# Side-chain replacements in an antibody Fv against a DUF982 protein

The target is a DUF982 domain-containing protein from Alphaproteobacteria, or possibly one domain of it: MIEVNWGETITLYAPKYKKIEHFRTIEKAQYWLRCKWPEMTAQRSEALLKTQLAMDCLIPVGEAKNAFITAAHAAGYSTRTAT

The starting antibody Fv is: VH: EVQLQQSGAELVRPGASVKLSCTASGFTSSISLSHWVKQRPEQGLEWIGRIFYPNGKTRYAPKFQDKATITADTSSNTAYLQLSSLTSEDTAVYYCTRLGLQNNVQHNYWGQGTTLTVSS VL: DIQMTQTTSSLSASLGDRVTISCRASQDIEGSVNWYQQKPDGTVKLLIYYNSFLQSGVPSRFSGSGSGTDYSLTISNLEQEDIATYFCQQHLKNPHTFGGGTKVEIK

This is the structural model for those sequences.
Amino acid sequence: MIEVNWGETITLYAPKYKKIEHFRTIEKAQYWLRCKWPEMTAQRSEALLKTQLAMDCLIPVGEAKNAFITAAHAAGYSTRTAT
Amino acid sequence: EVQLQQSGAELVRPGASVKLSCTASGFTSSISLSHWVKQRPEQGLEWIGRIFYPNGKTRYAPKFQDKATITADTSSNTAYLQLSSLTSEDTAVYYCTRLGLQNNVQHNYWGQGTTLTVSS
Amino acid sequence: DIQMTQTTSSLSASLGDRVTISCRASQDIEGSVNWYQQKPDGTVKLLIYYNSFLQSGVPSRFSGSGSGTDYSLTISNLEQEDIATYFCQQHLKNPHTFGGGTKVEIK
């Protein structure tokens, strides 16, 4: 029930997919990586691992956030962070 | 090429302890875990626990909390499984795995297994 | 503990067949399921992680599907080298439990 907040909102935009989506928690990001991601990439696989490690309290939230942003860029999204 | 080499077969008496090892070669990522899995012919596979290499943090299945101790030596890329107070129930094949990134892709490599026989 | 049930312990199929292996979790595991292959010689490898991700180097004839409590592994075109026992595993909650396995044999 309680989701892990990364402290800021990551917004993904992609004209290619005609979507804007907002990510405030690691759990939402991982769900999208598992279920709603547009492309199979190495960066997606890395982000899946690192979001799981952060949810298990093994690595800092910031590492999972950076991996998610990298996966988003590899999938053709632009990203923006805002509090 | 990544390879996980496990220590050789062990024949031990009830009540003793044993320490099994698993050494990875060709694996270069610092962010990784080793898991240990027990297999008996009629019982299938049982997850024992895992260790996270960067900080040595472990997690155990409740069944193995008082039976198993998982450690690692990061400098030798080796994980260890120590089993205490051995009984015939501990007779099994023990596998190690290595979960982590290799060339930025997640992999879960398996060792060849170590046969442990506990016999009076 | 989350129980993982593979009700079929063995099955026989012909080369070229489509084979589906089922796995049921005792509660919703949110797609946190892996599939493993164990060859007769004891060699184990990961085939599928997080339900649908094909591990690098695994043939594309393997696929995973399902959601909630019901999951399956499909071999679209059975080959001789696919003779093995297949295990599911949930990794949502401790302990990370395995199914009992399904042995695939050639008729």

Antibody residues are marked HC (heavy chain) or LC (light chain), and each chain is numbered sequentially, without an antibody numbering scheme. Every structure and outcome here is computed, and none is measured.

The site is largely helical. It offers a nonpolar surface formed by target L48, L49 and L53, continuing into a loop at L58 and I59, along with polar residues such as Q30, R34, R44, S45 and Q52.

In the starting model, HC L33, R50, F52 and K57 gather around target L53 and the loop. CDR-H3, the third heavy-chain binding loop, lies along target A42 to L49. The light chain meets target R34, R44, L48 and their neighbors, largely through LC Y50 and F53.

## Round 1: HC F52I and Q106F

With HC F52I and Q106F, the design ranks far lower than the start. The ring of HC F52 originally rests against target L53, L58 and I59, while HC Q106 hydrogen-bonds to target S45 and touches L49. Isoleucine lacks the ring's broad face, and phenylalanine has no amide for hydrogen bonding. The variant cannot be placed reliably, and either loss could be responsible.

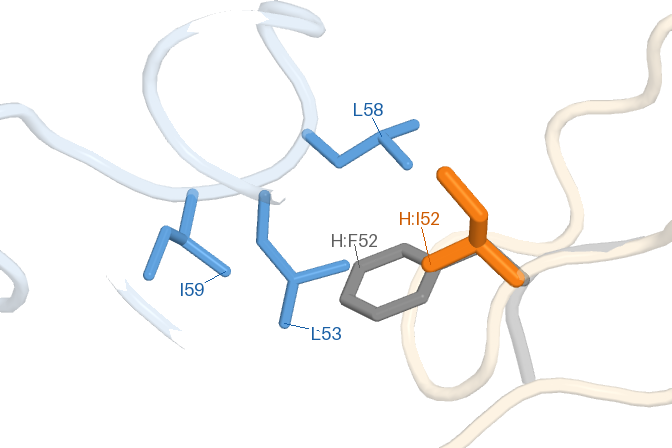
HC F52I is overlaid on the earlier pose, with the old side chain in gray, the new one in orange and target L53, L58 and I59 in blue. Only one of the repeated predictions is pictured each time, with dashes for its possible hydrogen bonds; the description keeps to bonds found in a majority of the models.

## Round 2: HC K57F and N104W, LC Y50S

Combining HC K57F and N104W with LC Y50S is computed to be unfavorable. The new HC rings find no new partners: F57 still meets target L58, and W104 only grazes target A42 and E46. LC S50 keeps contact with target R34 but loses the tyrosine's packing against L48 and hydrogen bond to Q52. That shorter reach probably outweighs a new bond from LC S32 to target R34.

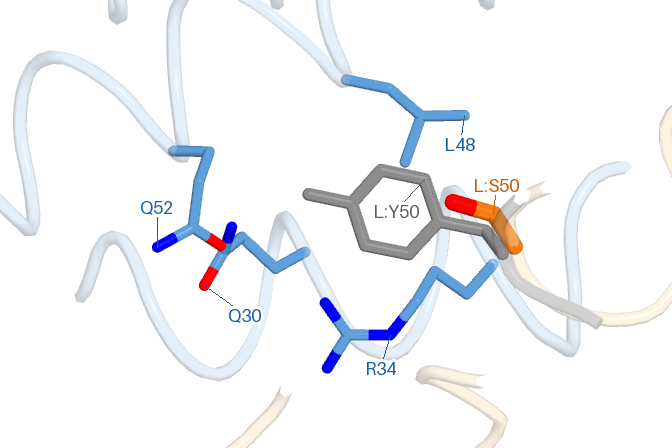
LC Y50S is shown with target Q30, R34, L48 and Q52.

## Round 3: HC F52R, N55P and K57Y

The variant carrying HC F52R, N55P and K57Y is predicted to bind much more weakly. All three original residues lie near target L58, though HC N55 hardly reaches it. No dependable pose emerges. Arginine would bring a charge onto a nonpolar patch, and proline could distort the antibody loop.

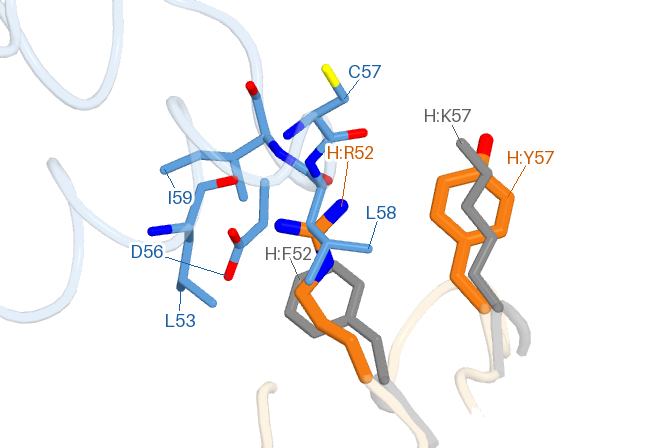
HC F52R and K57Y are superimposed on the earlier pose beside target L53, L58 and I59.

## Round 4: HC K57R and V105A

With HC K57R and V105A, the modelled interaction gets stronger. Both replacements are conservative and keep their partners, HC R57 against target L58 and HC A105 against target A42. Elsewhere, LC E30 gains a salt bridge to target R34, which may contribute, although the local contacts do not reveal which replacement matters. Both are carried forward in the new running best.

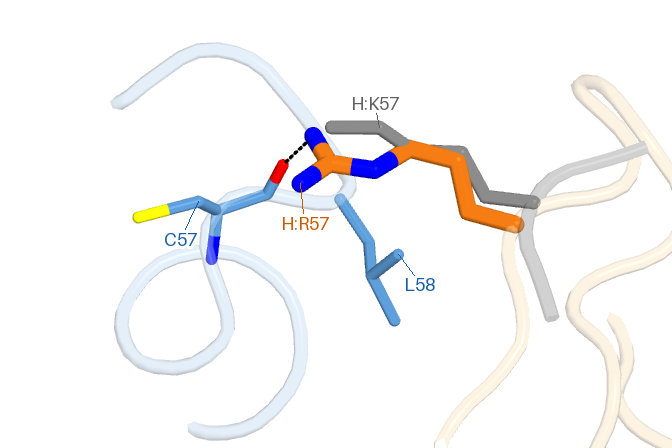
HC K57R is shown beside target C57 and L58.

## Round 5: HC N55I and N104F

Together, HC N55I and N104F are expected to hurt. Like the asparagines before them, the new residues only skim the surface, HC I55 at target L58 and HC F104 around target A42 and E46. Meanwhile, HC A105 loses its packing against target A42. The added nonpolar bulk seems to find nowhere to bury itself.

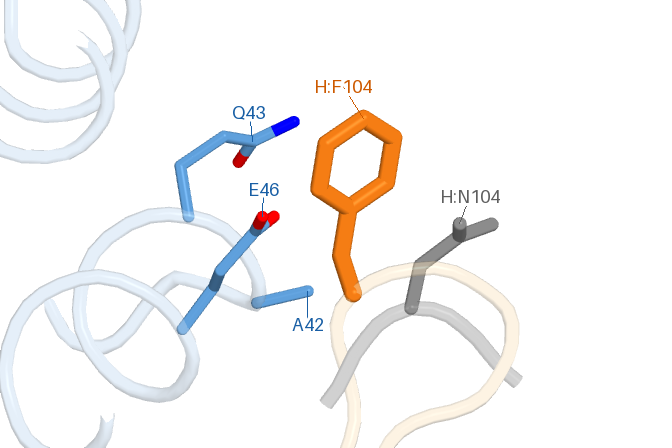
HC N104F appears with target A42, Q43 and E46.

## Round 6: HC F52I and A105Y

Pairing HC F52I with A105Y gives a design that ranks far below the running best. Its position on the target is uncertain. The ring covering target L53, L58 and I59 is gone again, and tyrosine may crowd target A42 where alanine fits. The echo of round 1 casts suspicion on HC F52I without isolating it.

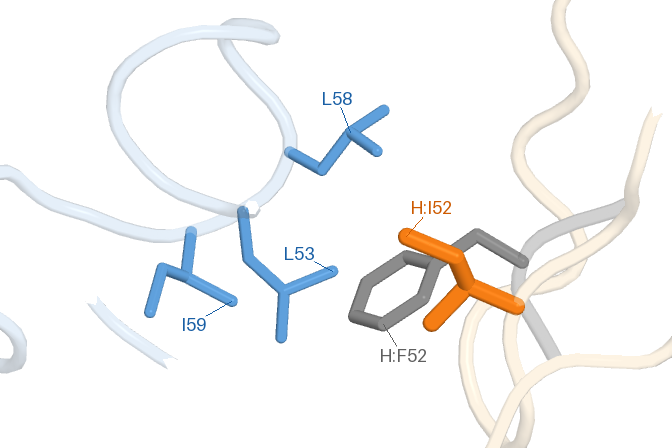
HC F52I is drawn with target L53, L58 and I59.

## Round 7: HC Q106L and H107S, LC V33I and F53N

The design with HC Q106L and H107S plus LC V33I and F53N is predicted to bind more tightly. LC F53 lies against target M40, R44 and L48; asparagine exchanges that packing for a hydrogen bond to R44, a good donor for its amide oxygen. HC L106 gives up glutamine's bonds to target S45 but offers L49 a nonpolar partner. HC 107 and LC 33 make no lasting target contact before or after.

Neighbors adjust too. HC L101 gains target S45, HC N104 takes over target A42 from HC A105, and the LC G31 backbone bonds to target R34. HC L99 leaves target L49, and a salt bridge from HC R59 to target D56 disappears. The credit cannot be divided, and all four replacements enter the running best.

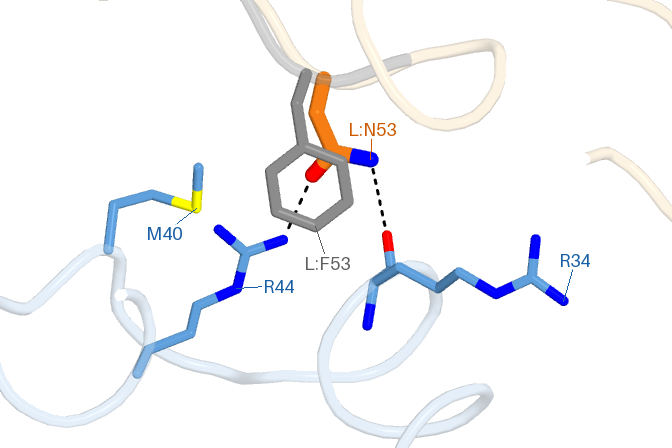
LC F53N is shown with target R34, M40 and R44, with the old binder overlaid on the new pose.

## Round 8: HC F52E, G100E and A105N, LC N53R

The set HC F52E, G100E and A105N with LC N53R is computed to be highly unfavorable. No convincing complex forms in the model, but chemistry suggests reasons. The glutamates would put charges near target L53 and L49, and LC R53 would face the like charge of target R44. HC A105, which only brushes target S45, has little contact to lose.

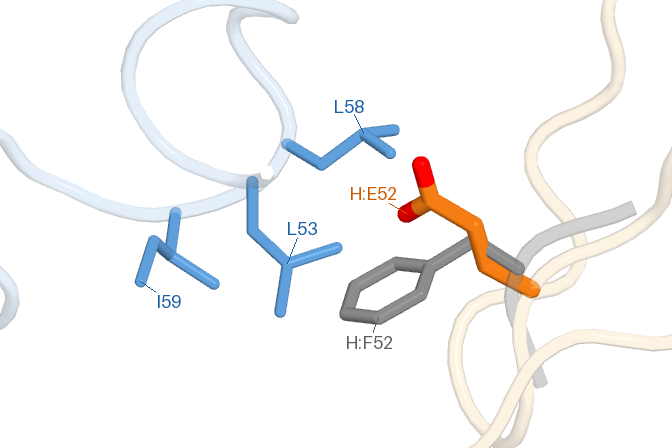
HC F52E is placed on the earlier pose near target L53, L58 and I59.

## Round 9: HC N104G, LC N94Y

HC N104G with LC N94Y leaves the modelled interaction essentially unchanged. LC Y94 reaches target D56, packing and hydrogen-bonding where asparagine has no steady contact. However, HC G104 loosens the contact with target A42, and LC G31 loses its bond to target R34. Gains and losses appear to cancel, and the running best stays as it is.

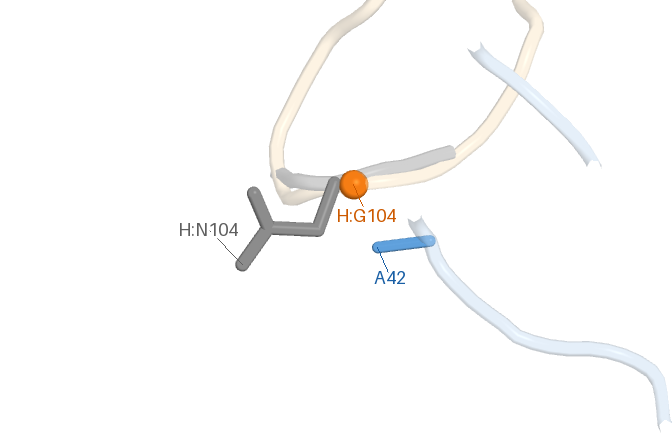
HC N104G is shown next to target A42.

## Round 10: HC L101G and L106V

After HC L101G and L106V, the modelled interaction gets much weaker. In the running best, HC L101 spans target S45, E46 and L49, and HC L106 also presses against L49. Removing one side chain and shortening the other probably uncovers this helix face, though the variant has no reliable pose to inspect.

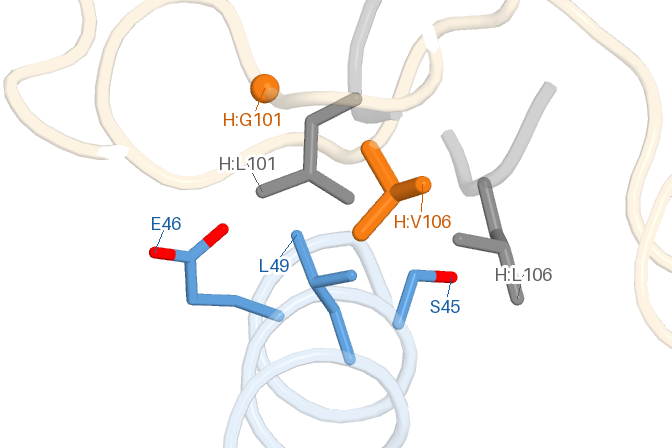
HC L101G and L106V appear with target S45, E46 and L49.

## Round 11: HC L101G, LC G31A and Y50Q

HC L101G, now joined by LC G31A and Y50Q, is expected to hurt badly. Besides the leucine, the design loses the tyrosine that bonds to target Q30 and Q52 and lies against R34. Alanine might also disturb the LC G31 backbone bond to target R34. With no trustworthy placement, these causes remain unresolved.

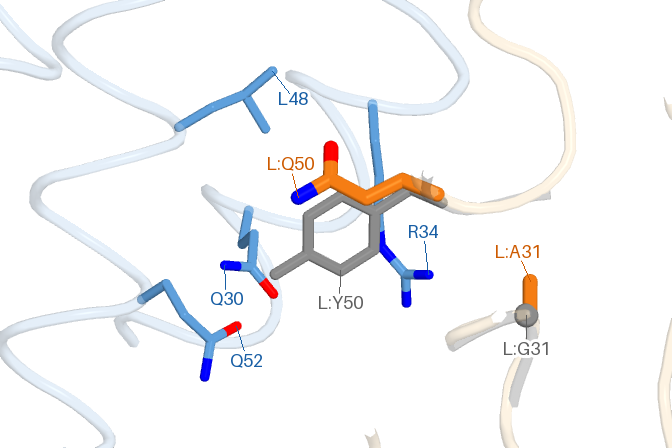
LC Y50Q and G31A are overlaid on the earlier pose near target Q30, R34, L48 and Q52.

## Round 12: HC R57Y, LC N53D

The pair HC R57Y and LC N53D ranks far lower. HC Y57 still touches target L58 but lacks arginine's hydrogen bond to the target C57 backbone. Aspartate might seem a natural partner for target R44, yet LC D53 loses that bond and merely grazes target L48. LC G31 also loses its bond to target R34, and LC Y50 its hold on target Q30, suggesting a wider disturbance.

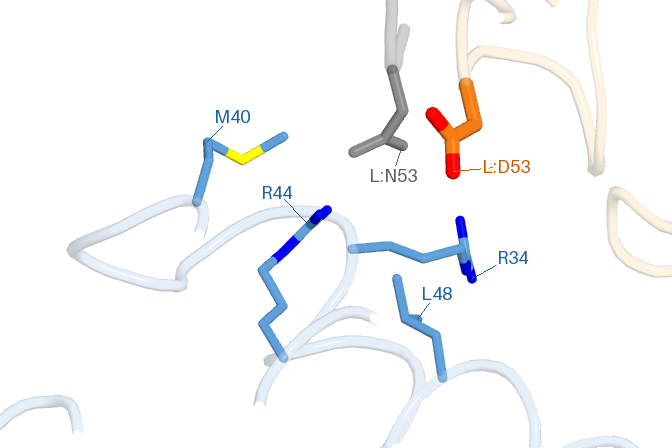
LC N53D is shown among target R34, M40, R44 and L48.

## Round 13: HC I31L, R50K, N55H and A105R

With HC I31L, R50K, N55H and A105R, the antibody is predicted to bind far more weakly. Of the original residues, only HC R50 packs firmly, against target L58; the others make glancing contacts. Lysine may fit there less well, or the new arginine may be too large beside target S45. The variant settles into no clear pose, so the contacts cannot decide.

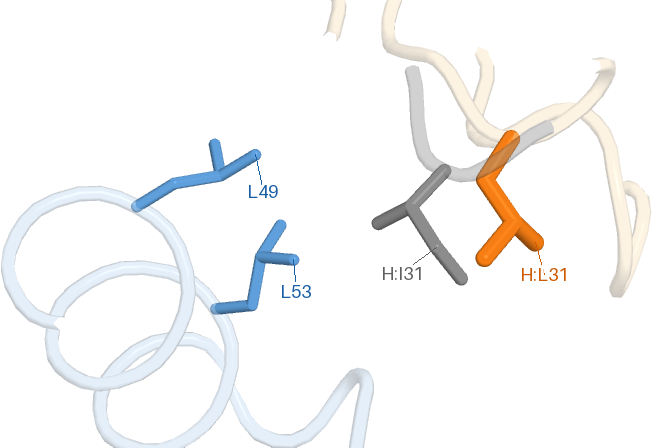
HC I31L is superimposed on the earlier pose beside target L49 and L53.

## Round 14: HC F52T, LC G31I and Y50H

Introducing HC F52T with LC G31I and Y50H is computed to be strongly unfavorable. The resulting pose is uncertain. Threonine is probably too small to cover target L53, L58 and I59, isoleucine may crowd target R34, and histidine lacks the tyrosine's reach toward target Q30 and Q52.

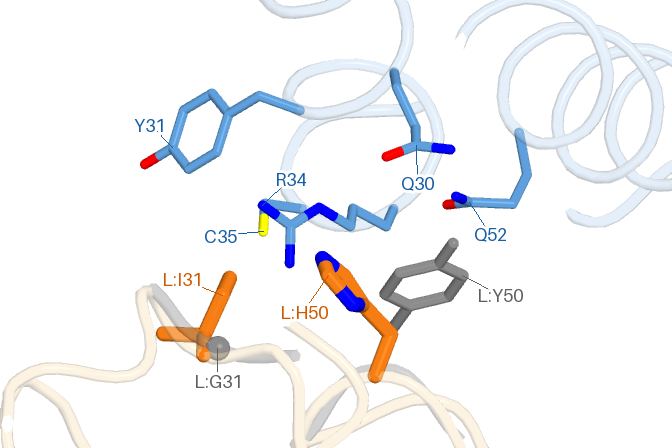
LC Y50H and G31I are set on the earlier pose near target Q30, R34 and Q52.

## Round 15: HC F52W and R57V, LC Y50S

The modelled interaction gets far weaker with HC F52W, HC R57V and LC Y50S, and no credible pose results. Tryptophan stays aromatic but may be too bulky for the patch around target L58. It cannot be judged alone, because the other replacements remove side chains that bond to target C57, Q30 and Q52.

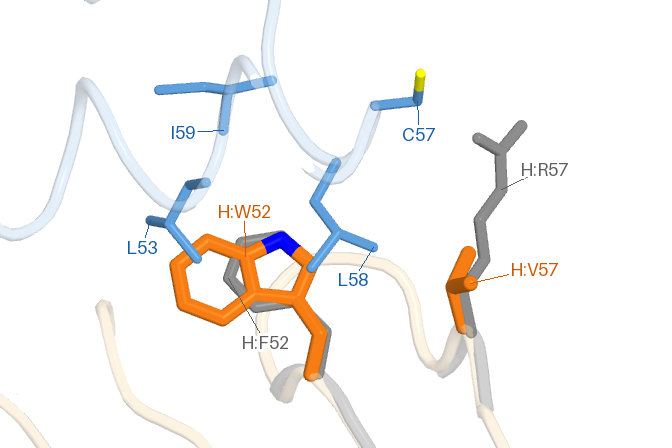
HC F52W and R57V are overlaid on the earlier pose with target L53, C57, L58 and I59.

## Round 16: HC N104G, LC E30Q and S32V

HC N104G combined with LC E30Q and S32V is expected to help. LC Q30 keeps the backbone bond to target R34, which LC V32, like serine, only brushes. LC Y50 gains packing against target L48, while HC G104 eases away from target A42 and LC G31 loses its bond to target R34.

Because HC N104G also appears in the neutral round 9, the LC replacements plausibly make the difference, perhaps by reseating the tyrosine. All three join the running best.

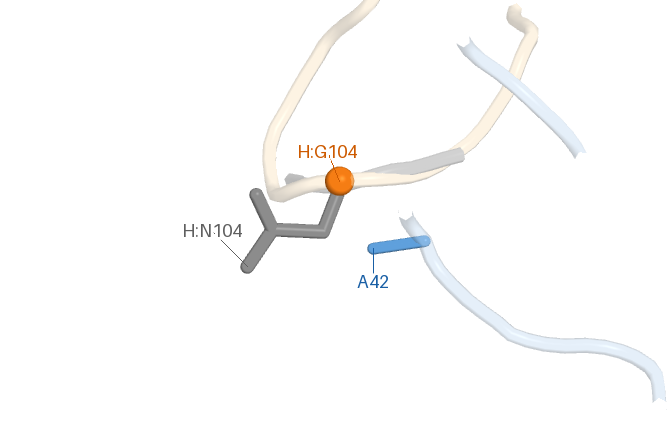
HC N104G is drawn beside target A42.

## Round 17: HC L33K and R59K, LC Y50F and N53G

The design with HC L33K and R59K plus LC Y50F and N53G ranks much lower, and it adopts a different pose. HC K33 trades leucine's packing against target L53 for a salt bridge to D56, while HC 59 remains without steady contact. The light chain's bonds to target Q30, Q52 and R44 give way to backbone bonds to S45, with LC F50 lying on target S45, L48 and L49. The new contacts apparently do not repay the loss of the old arrangement.

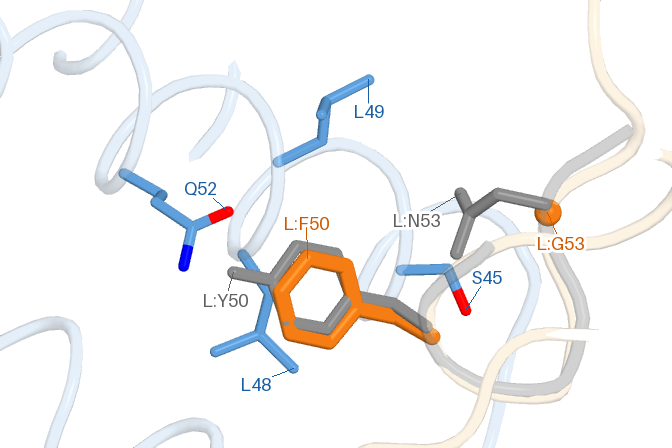
LC Y50F and N53G appear with target S45, L48, L49 and Q52, with the old binder overlaid on the new pose.

## The resulting design and what the target favors

The best design overall comes from round 16: VH: EVQLQQSGAELVRPGASVKLSCTASGFTSSISLSHWVKQRPEQGLEWIGRIFYPNGRTRYAPKFQDKATITADTSSNTAYLQLSSLTSEDTAVYYCTRLGLQNGALSNYWGQGTTLTVSS VL: DIQMTQTTSSLSASLGDRVTISCRASQDIQGVINWYQQKPDGTVKLLIYYNSNLQSGVPSRFSGSGSGTDYSLTISNLEQEDIATYFCQQHLKNPHTFGGGTKVEIK

It carries HC K57R, N104G, V105A, Q106L and H107S, with LC E30Q, S32V, V33I and F53N. It ranks far higher than the start, and its interface is predicted with moderate confidence.

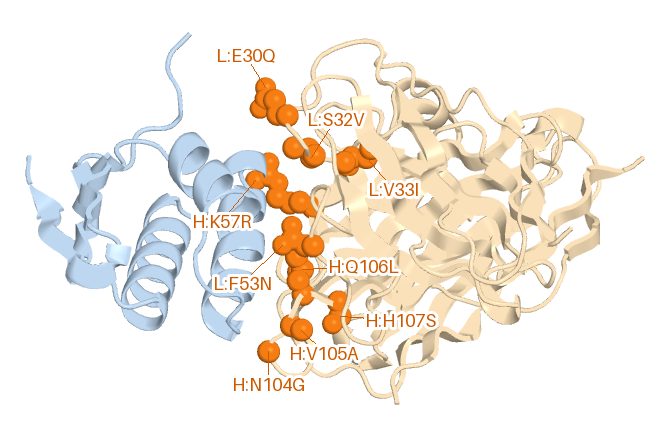
The final complex shows the target in pale blue and the binder in pale orange, with side chains that differ from the start as orange spheres.

Since every round changes several residues, preferences at single positions are inferences. The predictions favor nonpolar cover for the target's leucines: HC F52 over target L53, L58 and I59, HC L33 against target L53, and HC L101 and L106 against target L49. Arginines at HC 50 and 57 add packing against target L58.

On the polar side, they favor tyrosine at LC 50, which combines packing against target R34 and L48 with hydrogen bonds to Q30 and Q52. A neutral amide at LC 53 suits target R44, and the LC 30 backbone holds target R34. Small residues suit HC 104 and 105 at the rim.

The predictions argue against charge on the nonpolar patch, bulk at that rim, and a charged residue at LC 53. Above all, they favor keeping HC F52, HC L101 and LC Y50, since every variant that replaces one of them ranks lower.